# Mutations in an antibody Fv modelled against a Flavobacteriales antibiotic biosynthesis monooxygenase

Target monooxygenase (possibly one domain of it): MLDALIVRVVRLTFSPDKVAAFDALYGRFESRIQAQPGCRMVRAMKVSDHPCQRATLSFWETQEDLDTYRKSALFAEVWPAAKALFAAPPEAQSYELNGDVPGAIFGA

Starting Fv: VH: EVQLVESGGGLVQPGGSLRLSCAASGFILSSHVIHWVRQAPGKGLEWVASILSKYDITSYADSVKGRFTISADTSKNTAYLQMNSLRAEDTAVYYCARRMPYIAVSDSYNDNEALEYWGQGTLVTVSS VL: DIQMTQSPSSLSASVGDRVTITCRASQSVNIEVAWYQQKPGKAPKLLIYSTDELQSGVPSRFSGSRSGTDFTLTISSLQPEDFATYYCQQDYGSVWTFGQGTKVEIK

Predicted starting complex, target first:
């Protein structure tokens, strides 16, 4: 039996003049984050009715994979760059997914 | 050994300009967030500006927007603060500082954003 | 803008006293508060980051704590070398704010 899939949501708030810079920065890093061991998916999302907010949604095979990413050289590069753009404290939460996600979400 | 050395301070008249330098050694400046923090005589600390030059990310305090420009020269491992339209209230010791490297924390979203390394400061006096 | 209101602005205490300095954030800053010590003629020195994490080389008599938006620096037993001005600082995003400082004088 595999460990529960980990879902991580990170919510970010930017000043109006910094949000486009974040979108560009994320675009430079998305494929490298996706390539991390155990990363099944990562996406940035806009927050409805909040044009200066973003969220990232990611899926990890295990908590150890997420923890390894957060200790990685990649994270140490991307996080300081993103943080320099924030207008408010980031909010992050991890969830243990109840059951596996159908392959159609990752493959569709 | 990480070191930051400020230079370029001096006496300048109101409306004048001055450029401060922050020479870094022991690390690659363009890969770290560098800050300018100032302290008026007998007063507290005031953040002025920051740069992460690898990604061309800059930020400014409202009190200096439009007058000050932070920049970096990667070939010299040096950050700069160009100060234009100087006012008497800009009189201060200007410090250059580097943010702590990221340190992973086990179960919380703690980021190490504190200023671990500081230069000695350079005095800017804006006086008629 | 997140403002950091620090109190008291100054205090006098004797060697061995427990000293408490408080900093109130105008809105939530989570745990992203640092404390600095500055002696006359010197650059600030980092004491505590992330509310309660002690910087390497800082004596264990220094500690930090949080209650909501109130952050506290405590010196459990004041020493002669602790004469200094102390600053809190929040570091959320692209705008950084310091408290106005607390001068600690040895009585």
């Amino acid at each position: 039996m595999l460990d529960a899939l980990i879902v991580r949501v990170v919510r970010l708030t930017f000043s109006p003049d910094k949000v486009a810079a974040f979108d560009a920065l994320y675009g430079r890093f998305e494929s490298r984050i996706q390539a991390q061991p155990g990363c099944r998916m990562v996406r940035a999302m806009k927050v409805s009715d909040h044009p200066c907010q973003r969220a990232t949604l990611s899926f990890w095979e295990t908590q150890e994979d997420l923890d390894t990413y957060r200790k990685s050289a990649l994270f140490a590069e991307v996080w300081p760059a993103a943080k320099a753009l924030f207008a408010a404290p980031p909010e992050a939460q991890s969830y243990e997914l109840n059951g596996d996600v159908p392959g159609a979400i990752f493959g569709a | 050994e990480v070191q930051l050395v400020e230079s370029g301070g001096g006496l300048v008249q109101p409306g004048g300009s001055l450029r401060l330098s922050c020479a870094a050694s022991g690390f690659i400046l363009s890969s770290h967030v560098i800050h300018w923090v100032r302290q008026a005589p007998g007063k507290g600390l005031e953040w002025v500006a920051s740069i992460l030059s690898k990604y061309d990310i800059t930020s400014y305090a409202d009190s200096v927007k439009g007058r000050f420009t932070i920049s970096a020269d990667t070939s010299k491992n040096t950050a700069y603060l160009q100060m234009n339209s100087l006012r008497a209230e800009d009189t201060a010791v200007y410090y250059c500082a580097r943010r702590m490297p990221y340190i992973a924390v086990s179960d919380s979203y703690n980021d190490n954003e504190a200023l671990e390394y500081w230069g000695q400061g350079t005095l800017v006096t804006v006086s008629s | 803008d997140i403002q950091m209101t620090q109190s008291p602005s100054s205090l006098s205490a004797s060697v061995g006293d427990r000293v408490t300095i408080t900093c109130r954030a105008s809105q939530s800053v989570n745990i992203e508060v640092a404390w600095y010590q500055q002696k006359p003629g010197k650059a600030p020195k980092l004491l505590i980051y992330s509310t309660d994490e002690l910087q390497s080389g800082v004596p264990s008599r220094f500690s930090g704590s949080r209650s909501g938006t109130d952050f506290t620096l405590t010196i459990s037993s004041l020493q002669p070398e602790d004469f200094a001005t102390y600053y809190c600082q929040q570091d959320y995003g692209s705008v950084w704010t310091f408290g106005q400082g607390t001068k600690v004088e040895i009585k």

The site centred on the target's helical residues F75 to L85 and the following loop, with R8, K18, L25, R28, F29 and R70 around them. Numbering is sequential along each chain. All structures and binding effects were computational predictions, not experimental measurements.

## The contacts around target K83

The first mutant combined heavy-chain Y to S at position 55, I to F at 57 and D to E at 111. Y55 had touched target L25, R28, F29 and A81 and hydrogen-bonded to E77, I57 had covered target A81, A84 and L85, and D111 had bonded to target W79 and K83. Judged against the starting design, predicted binding was greatly diminished. No reliable pose emerged, leaving the cause unresolved.

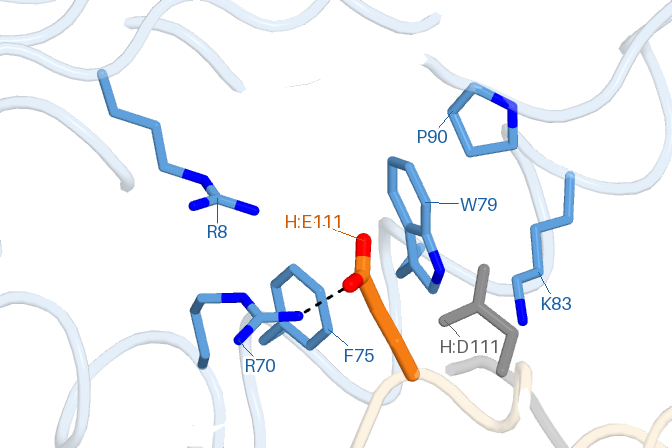
Heavy-chain D (gray) to E (orange) at position 111, with target residues including W79 and K83 in blue. Each close-up shows one of several predicted models, with close polar atoms joined by dashes; the text follows the consensus of the predictions, so the two can differ.

Heavy-chain I to K at position 57 was paired with light-chain Y to R at 92, replacing contacts with the target's A81, A84 and L85 patch and with P89, respectively. The mutant was predicted to bind far more loosely than the current lead, still the starting design. It could not be placed confidently, but charges plausibly suited these nonpolar surfaces poorly.

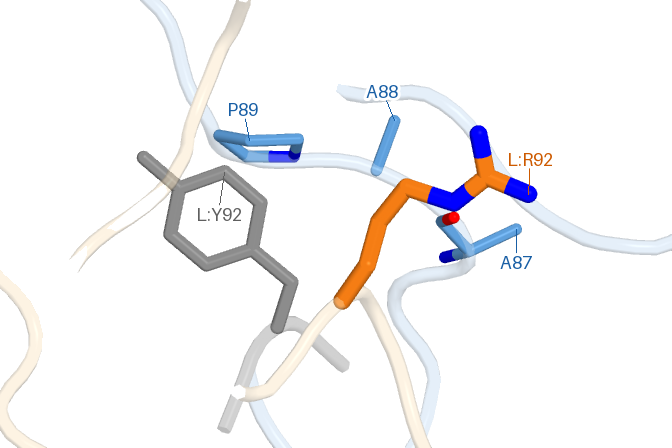
Light-chain Y to R at position 92, overlaid on the earlier pose beside target A87, A88 and P89.

Next came heavy-chain L to M at position 52 and Y to K at 109, with light-chain G to I at 93. L52 had touched target A81, Y109 had met target R8, W79 and A92, and G93 had grazed target K83 and F86. In this binder, the mutations did not appreciably alter predicted binding and were dropped. The pose shifted: M52 kept its contact, K109 disengaged, and I93 reached target A88 and P89, perhaps compensating.

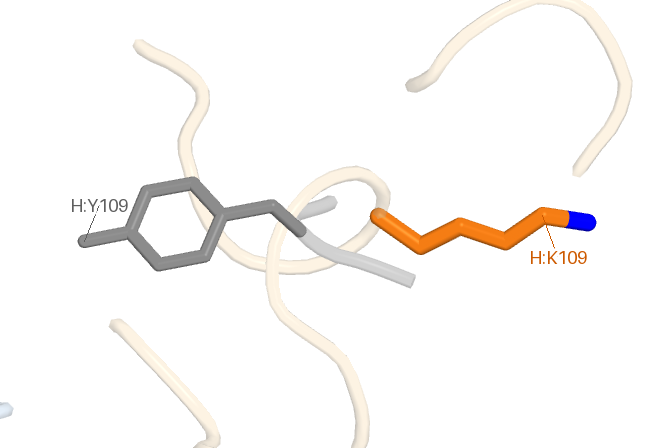
Heavy-chain Y to K at position 109, with the old binder overlaid on the new pose.

Light-chain E to H at position 32 and G to P at 93 replaced a salt-bridge partner of target K83 and the glycine beside that lysine. The computed result was approximate parity with the current lead, which was retained. H32 made no lasting contact and P93 only brushed target K83, suggesting that this bridge was dispensable.

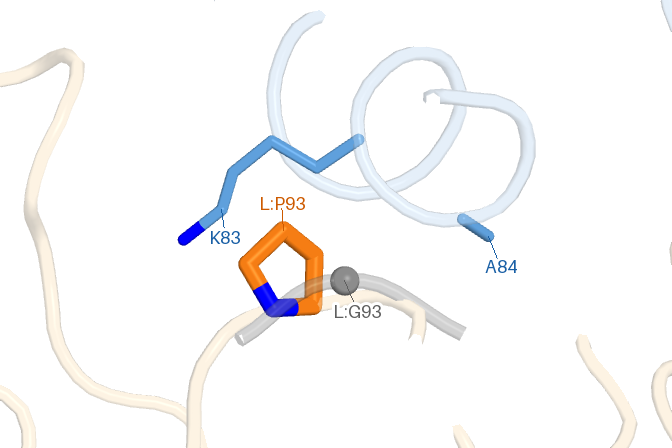
Light-chain G to P at position 93 near target K83 and A84, with the old binder overlaid on the new pose.

## The third heavy-chain loop

Heavy-chain R to Q at position 99 accompanied light-chain I to L at 31. R99 had rested on target P80, while I31 had no regular partner. The verdict was improved predicted binding, and this mutant became the current lead. Q99 made no stable contact, L31 grazed target P89, and heavy-chain Y102 gained contact with target P80. Removing a positive charge near target K83 may have helped, although neither mutation was tested alone.

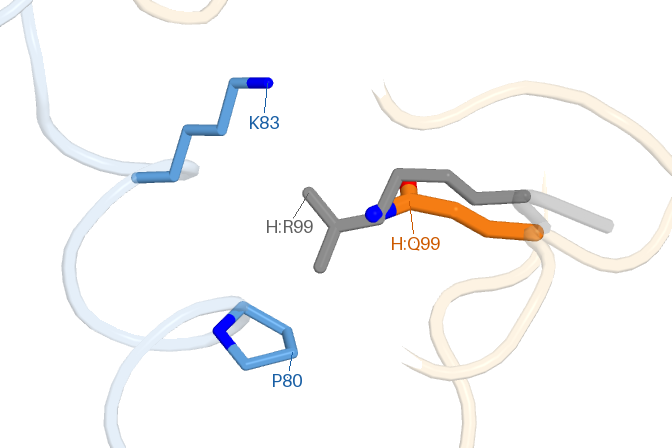
Heavy-chain R to Q at position 99, with target P80 and K83.

Heavy-chain Y to E at position 109 and E to F at 113 were joined by light-chain V to I at 29. Y109 had touched target R8 and A92, E113 had lain against target K83, and V29 had skimmed target P89. Following these mutations, modelled binding was enhanced, and all three were carried forward. E109 formed salt bridges with target R8 and R70 and touched W79 and P90. F113 covered target W79, P80 and K83, heavy-chain D107 gained a backbone hydrogen bond to target R8, and I29 stayed peripheral. Charge pairing and aromatic packing may both have contributed.

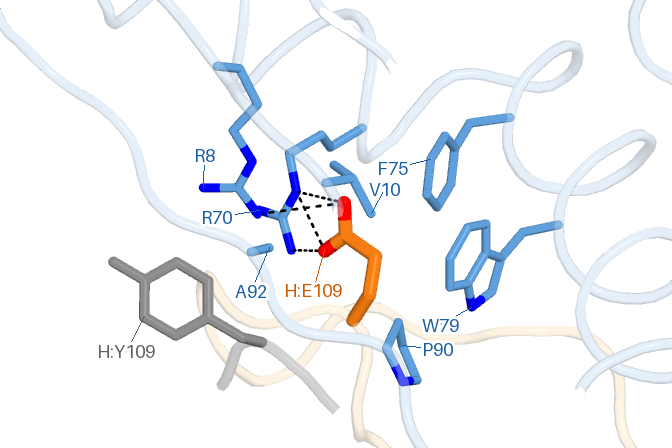
Heavy-chain Y to E at position 109, with target R8, R70, W79 and P90.

Heavy-chain F to M at position 113 was combined with light-chain S to L at 94. F113 had covered target W79, P80 and K83, while S94 had touched target A84 and hydrogen-bonded to the F86 backbone through both backbone and side chain. Against the current lead, the pair conferred sharply diminished predicted binding. M113 lost target W79, and L94 met target A87 but lost both hydrogen bonds. Either loss could have mattered.

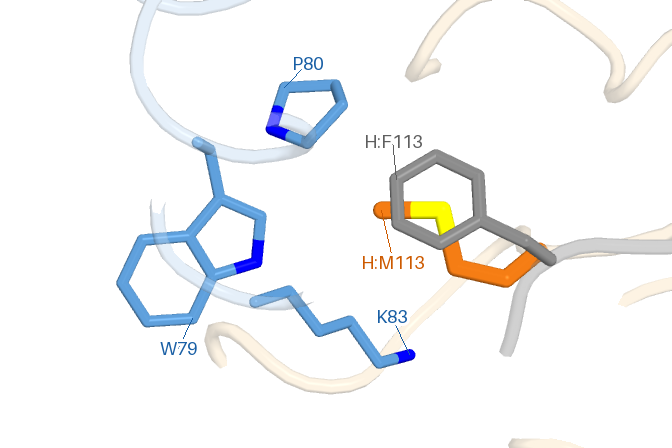
Heavy-chain F to M at position 113, with target W79, P80 and K83.

## The helix face and the periphery

Another mutant carried heavy-chain K to E at position 54 and I to E at 57, plus light-chain G to T at 93. K54 had paired with target E77, I57 had covered the nonpolar patch, and G93 had skirted target K83 and F86 to P89. Binding was expected to be far looser than for the current lead. No dependable pose was obtained, although repulsion from target E77 and burial of a carboxylate were plausible causes.

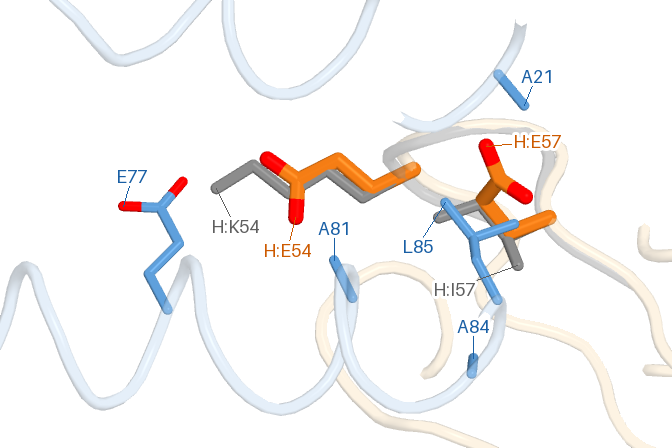
Heavy-chain K to E at position 54 and I to E at 57, overlaid on the earlier pose with target E77, A81, A84 and L85.

Heavy-chain I to T at position 28, V to L at 33 and M to R at 100 replaced residues without persistent target contacts. In this binder, they left predicted binding essentially unchanged and were not kept. L33 reached target P80, T28 and R100 stayed unengaged, and heavy-chain D107 lost its bond to target R8, possibly offsetting any gain.

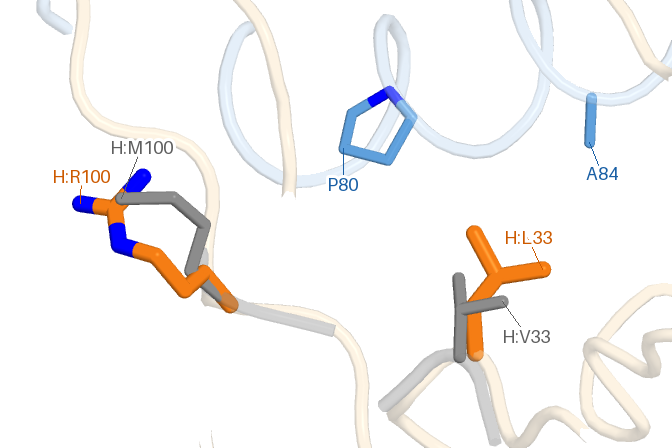
Heavy-chain V to L at position 33 and M to R at 100, with target P80 and A84.

Heavy-chain A to P at position 104 and E to Y at 109 came with light-chain N to D at 30 and E to Y at 53. A104 had grazed target R70 and K71, E109 had bridged target R8 and R70, and neither light-chain residue had a steady partner. The computed result was a loss relative to the current lead. P104 touched target K71 and Y109 merely leaned on target R8, so the missing salt bridges were a likely cause.

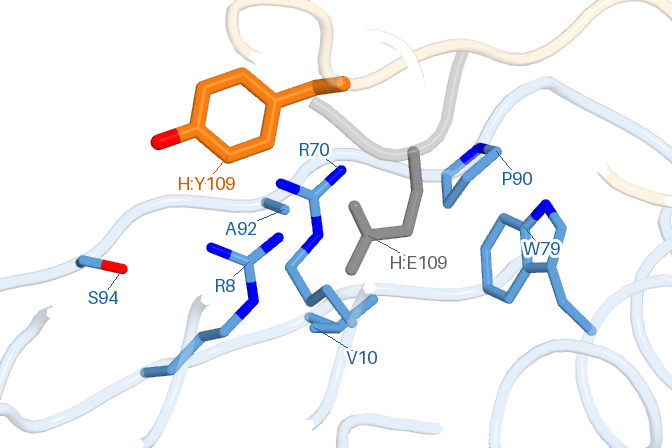
Heavy-chain E to Y at position 109, with target R8, R70 and W79.

Heavy-chain I to F at position 57 and Q to N at 99 were tested with light-chain S to I at 94. I57 had covered the nonpolar patch, Q99 had brushed target P80, and S94 had bonded to target F86. The verdict was greatly reduced predicted binding. F57 kept the patch and N99 disengaged, while I94 touched target F86 without hydrogen bonds and heavy-chain F113 lost target W79. The missing bonds may have been responsible, though the bulk of F57 could not be excluded.

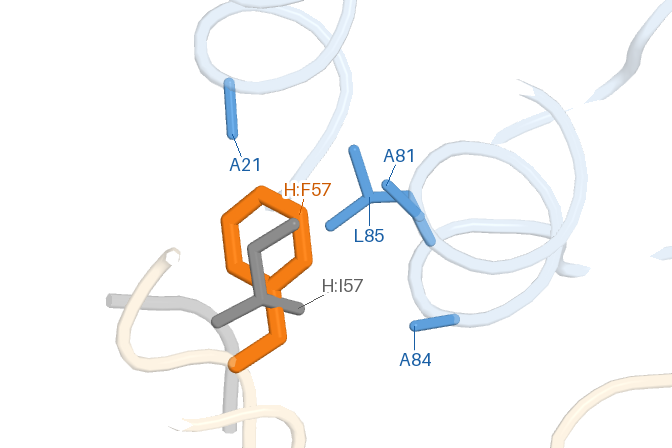
Heavy-chain I to F at position 57, with target A81, A84 and L85.

Heavy-chain S to N at position 31, V to L at 33 and A to V at 114 were combined with light-chain E to P at 32. None of the old residues consistently touched the target in the current lead. Following these mutations, predicted binding was enhanced, and all four were retained. Only L33 gained a contact, with target P80. It had also appeared in a neutral mutant, so the contacts did not fully explain the gain.

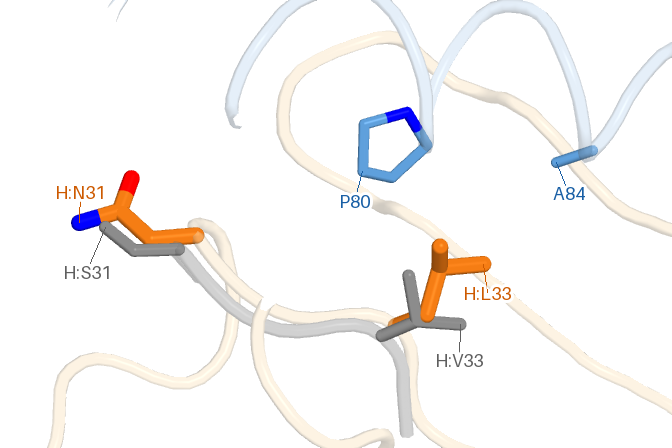
Heavy-chain V to L at position 33 and S to N at 31, with target P80 and A84.

## The target loop from F86

Heavy-chain S to R at position 59 accompanied light-chain Y to S at 92, G to L at 93 and S to R at 94. S59, G93 and S94 had hydrogen-bonded to target A84, K83 and F86, respectively, and Y92 had covered target A88 and P89. Judged against the current lead, modelled binding was greatly diminished. R59 touched target A84 and L93 spread along the loop, but S92 disengaged and R94 scarcely reached target F86. The added packing apparently could not replace the lost hydrogen bonds and aromatic contact.

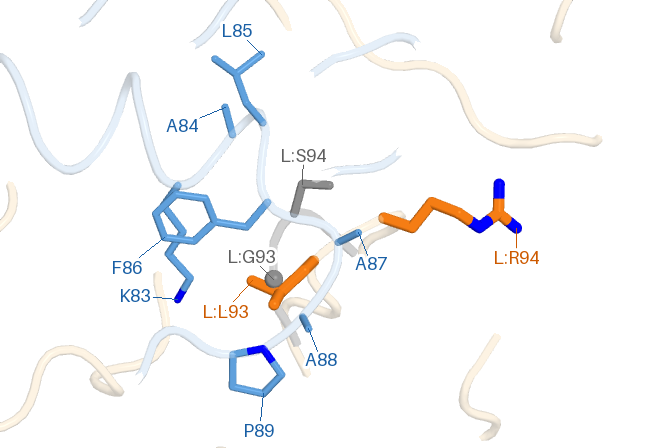
Light-chain G to L at position 93 and S to R at 94, with target K83 through P89.

Heavy-chain L to K at position 52 and F to I at 113 were combined with light-chain S to V at 94. L52 had touched target A81, F113 had covered target W79, P80 and K83, and S94 had bonded to target F86. The mutant was predicted to bind more loosely than the current lead. K52 only grazed target E77 and A81, I113 retained just target K83, and V94 kept only the backbone-to-backbone bond. Reduced packing and the missing hydroxyl were plausible causes.

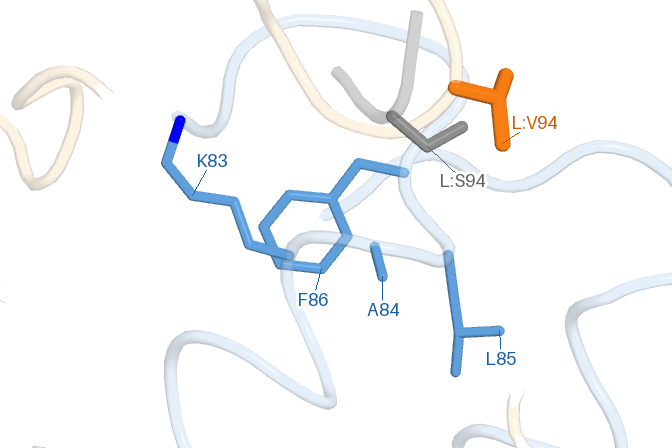
Light-chain S to V at position 94, with target K83 through F86.

## The whole interface

The best design was the mutant that introduced heavy-chain N31, L33 and V114 and light-chain P32. It inherited heavy-chain Q99, E109 and F113 and light-chain I29 and L31. Its interface was confidently modelled, and its predicted binding far exceeded that of the starting design.

Final Fv: VH: EVQLVESGGGLVQPGGSLRLSCAASGFILSNHLIHWVRQAPGKGLEWVASILSKYDITSYADSVKGRFTISADTSKNTAYLQMNSLRAEDTAVYYCARQMPYIAVSDSENDNFVLEYWGQGTLVTVSS VL: DIQMTQSPSSLSASVGDRVTITCRASQSINLPVAWYQQKPGKAPKLLIYSTDELQSGVPSRFSGSRSGTDFTLTISSLQPEDFATYYCQQDYGSVWTFGQGTKVEIK

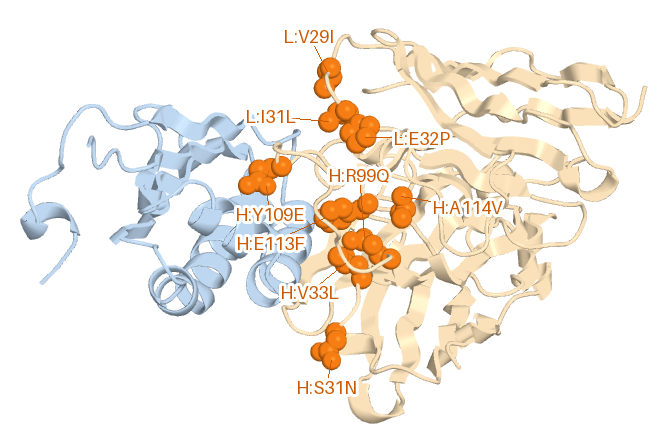
The final complex, with the target pale blue, the binder pale orange and side chains differing from the start as orange spheres.

The predictions favored an acid at heavy-chain 109 between target R8 and R70, and aromatic rings at heavy-chain 102 and 113 against target W79 and P80. Along the helices, the favored designs kept aliphatic residues at heavy-chain 52 and 57, tyrosine at 55, and lysine at 54 opposite target E77. At the target loop, they kept light-chain Y92 on P89 and light-chain S94 bonded to the F86 backbone.

The predictions disfavored mutants that put charge on the target's A81, A84 and L85 patch, removed the ring at heavy-chain 113, or replaced light-chain S94 with a larger side chain lacking a hydroxyl. Because every mutant combined several mutations, these preferences remained inferences.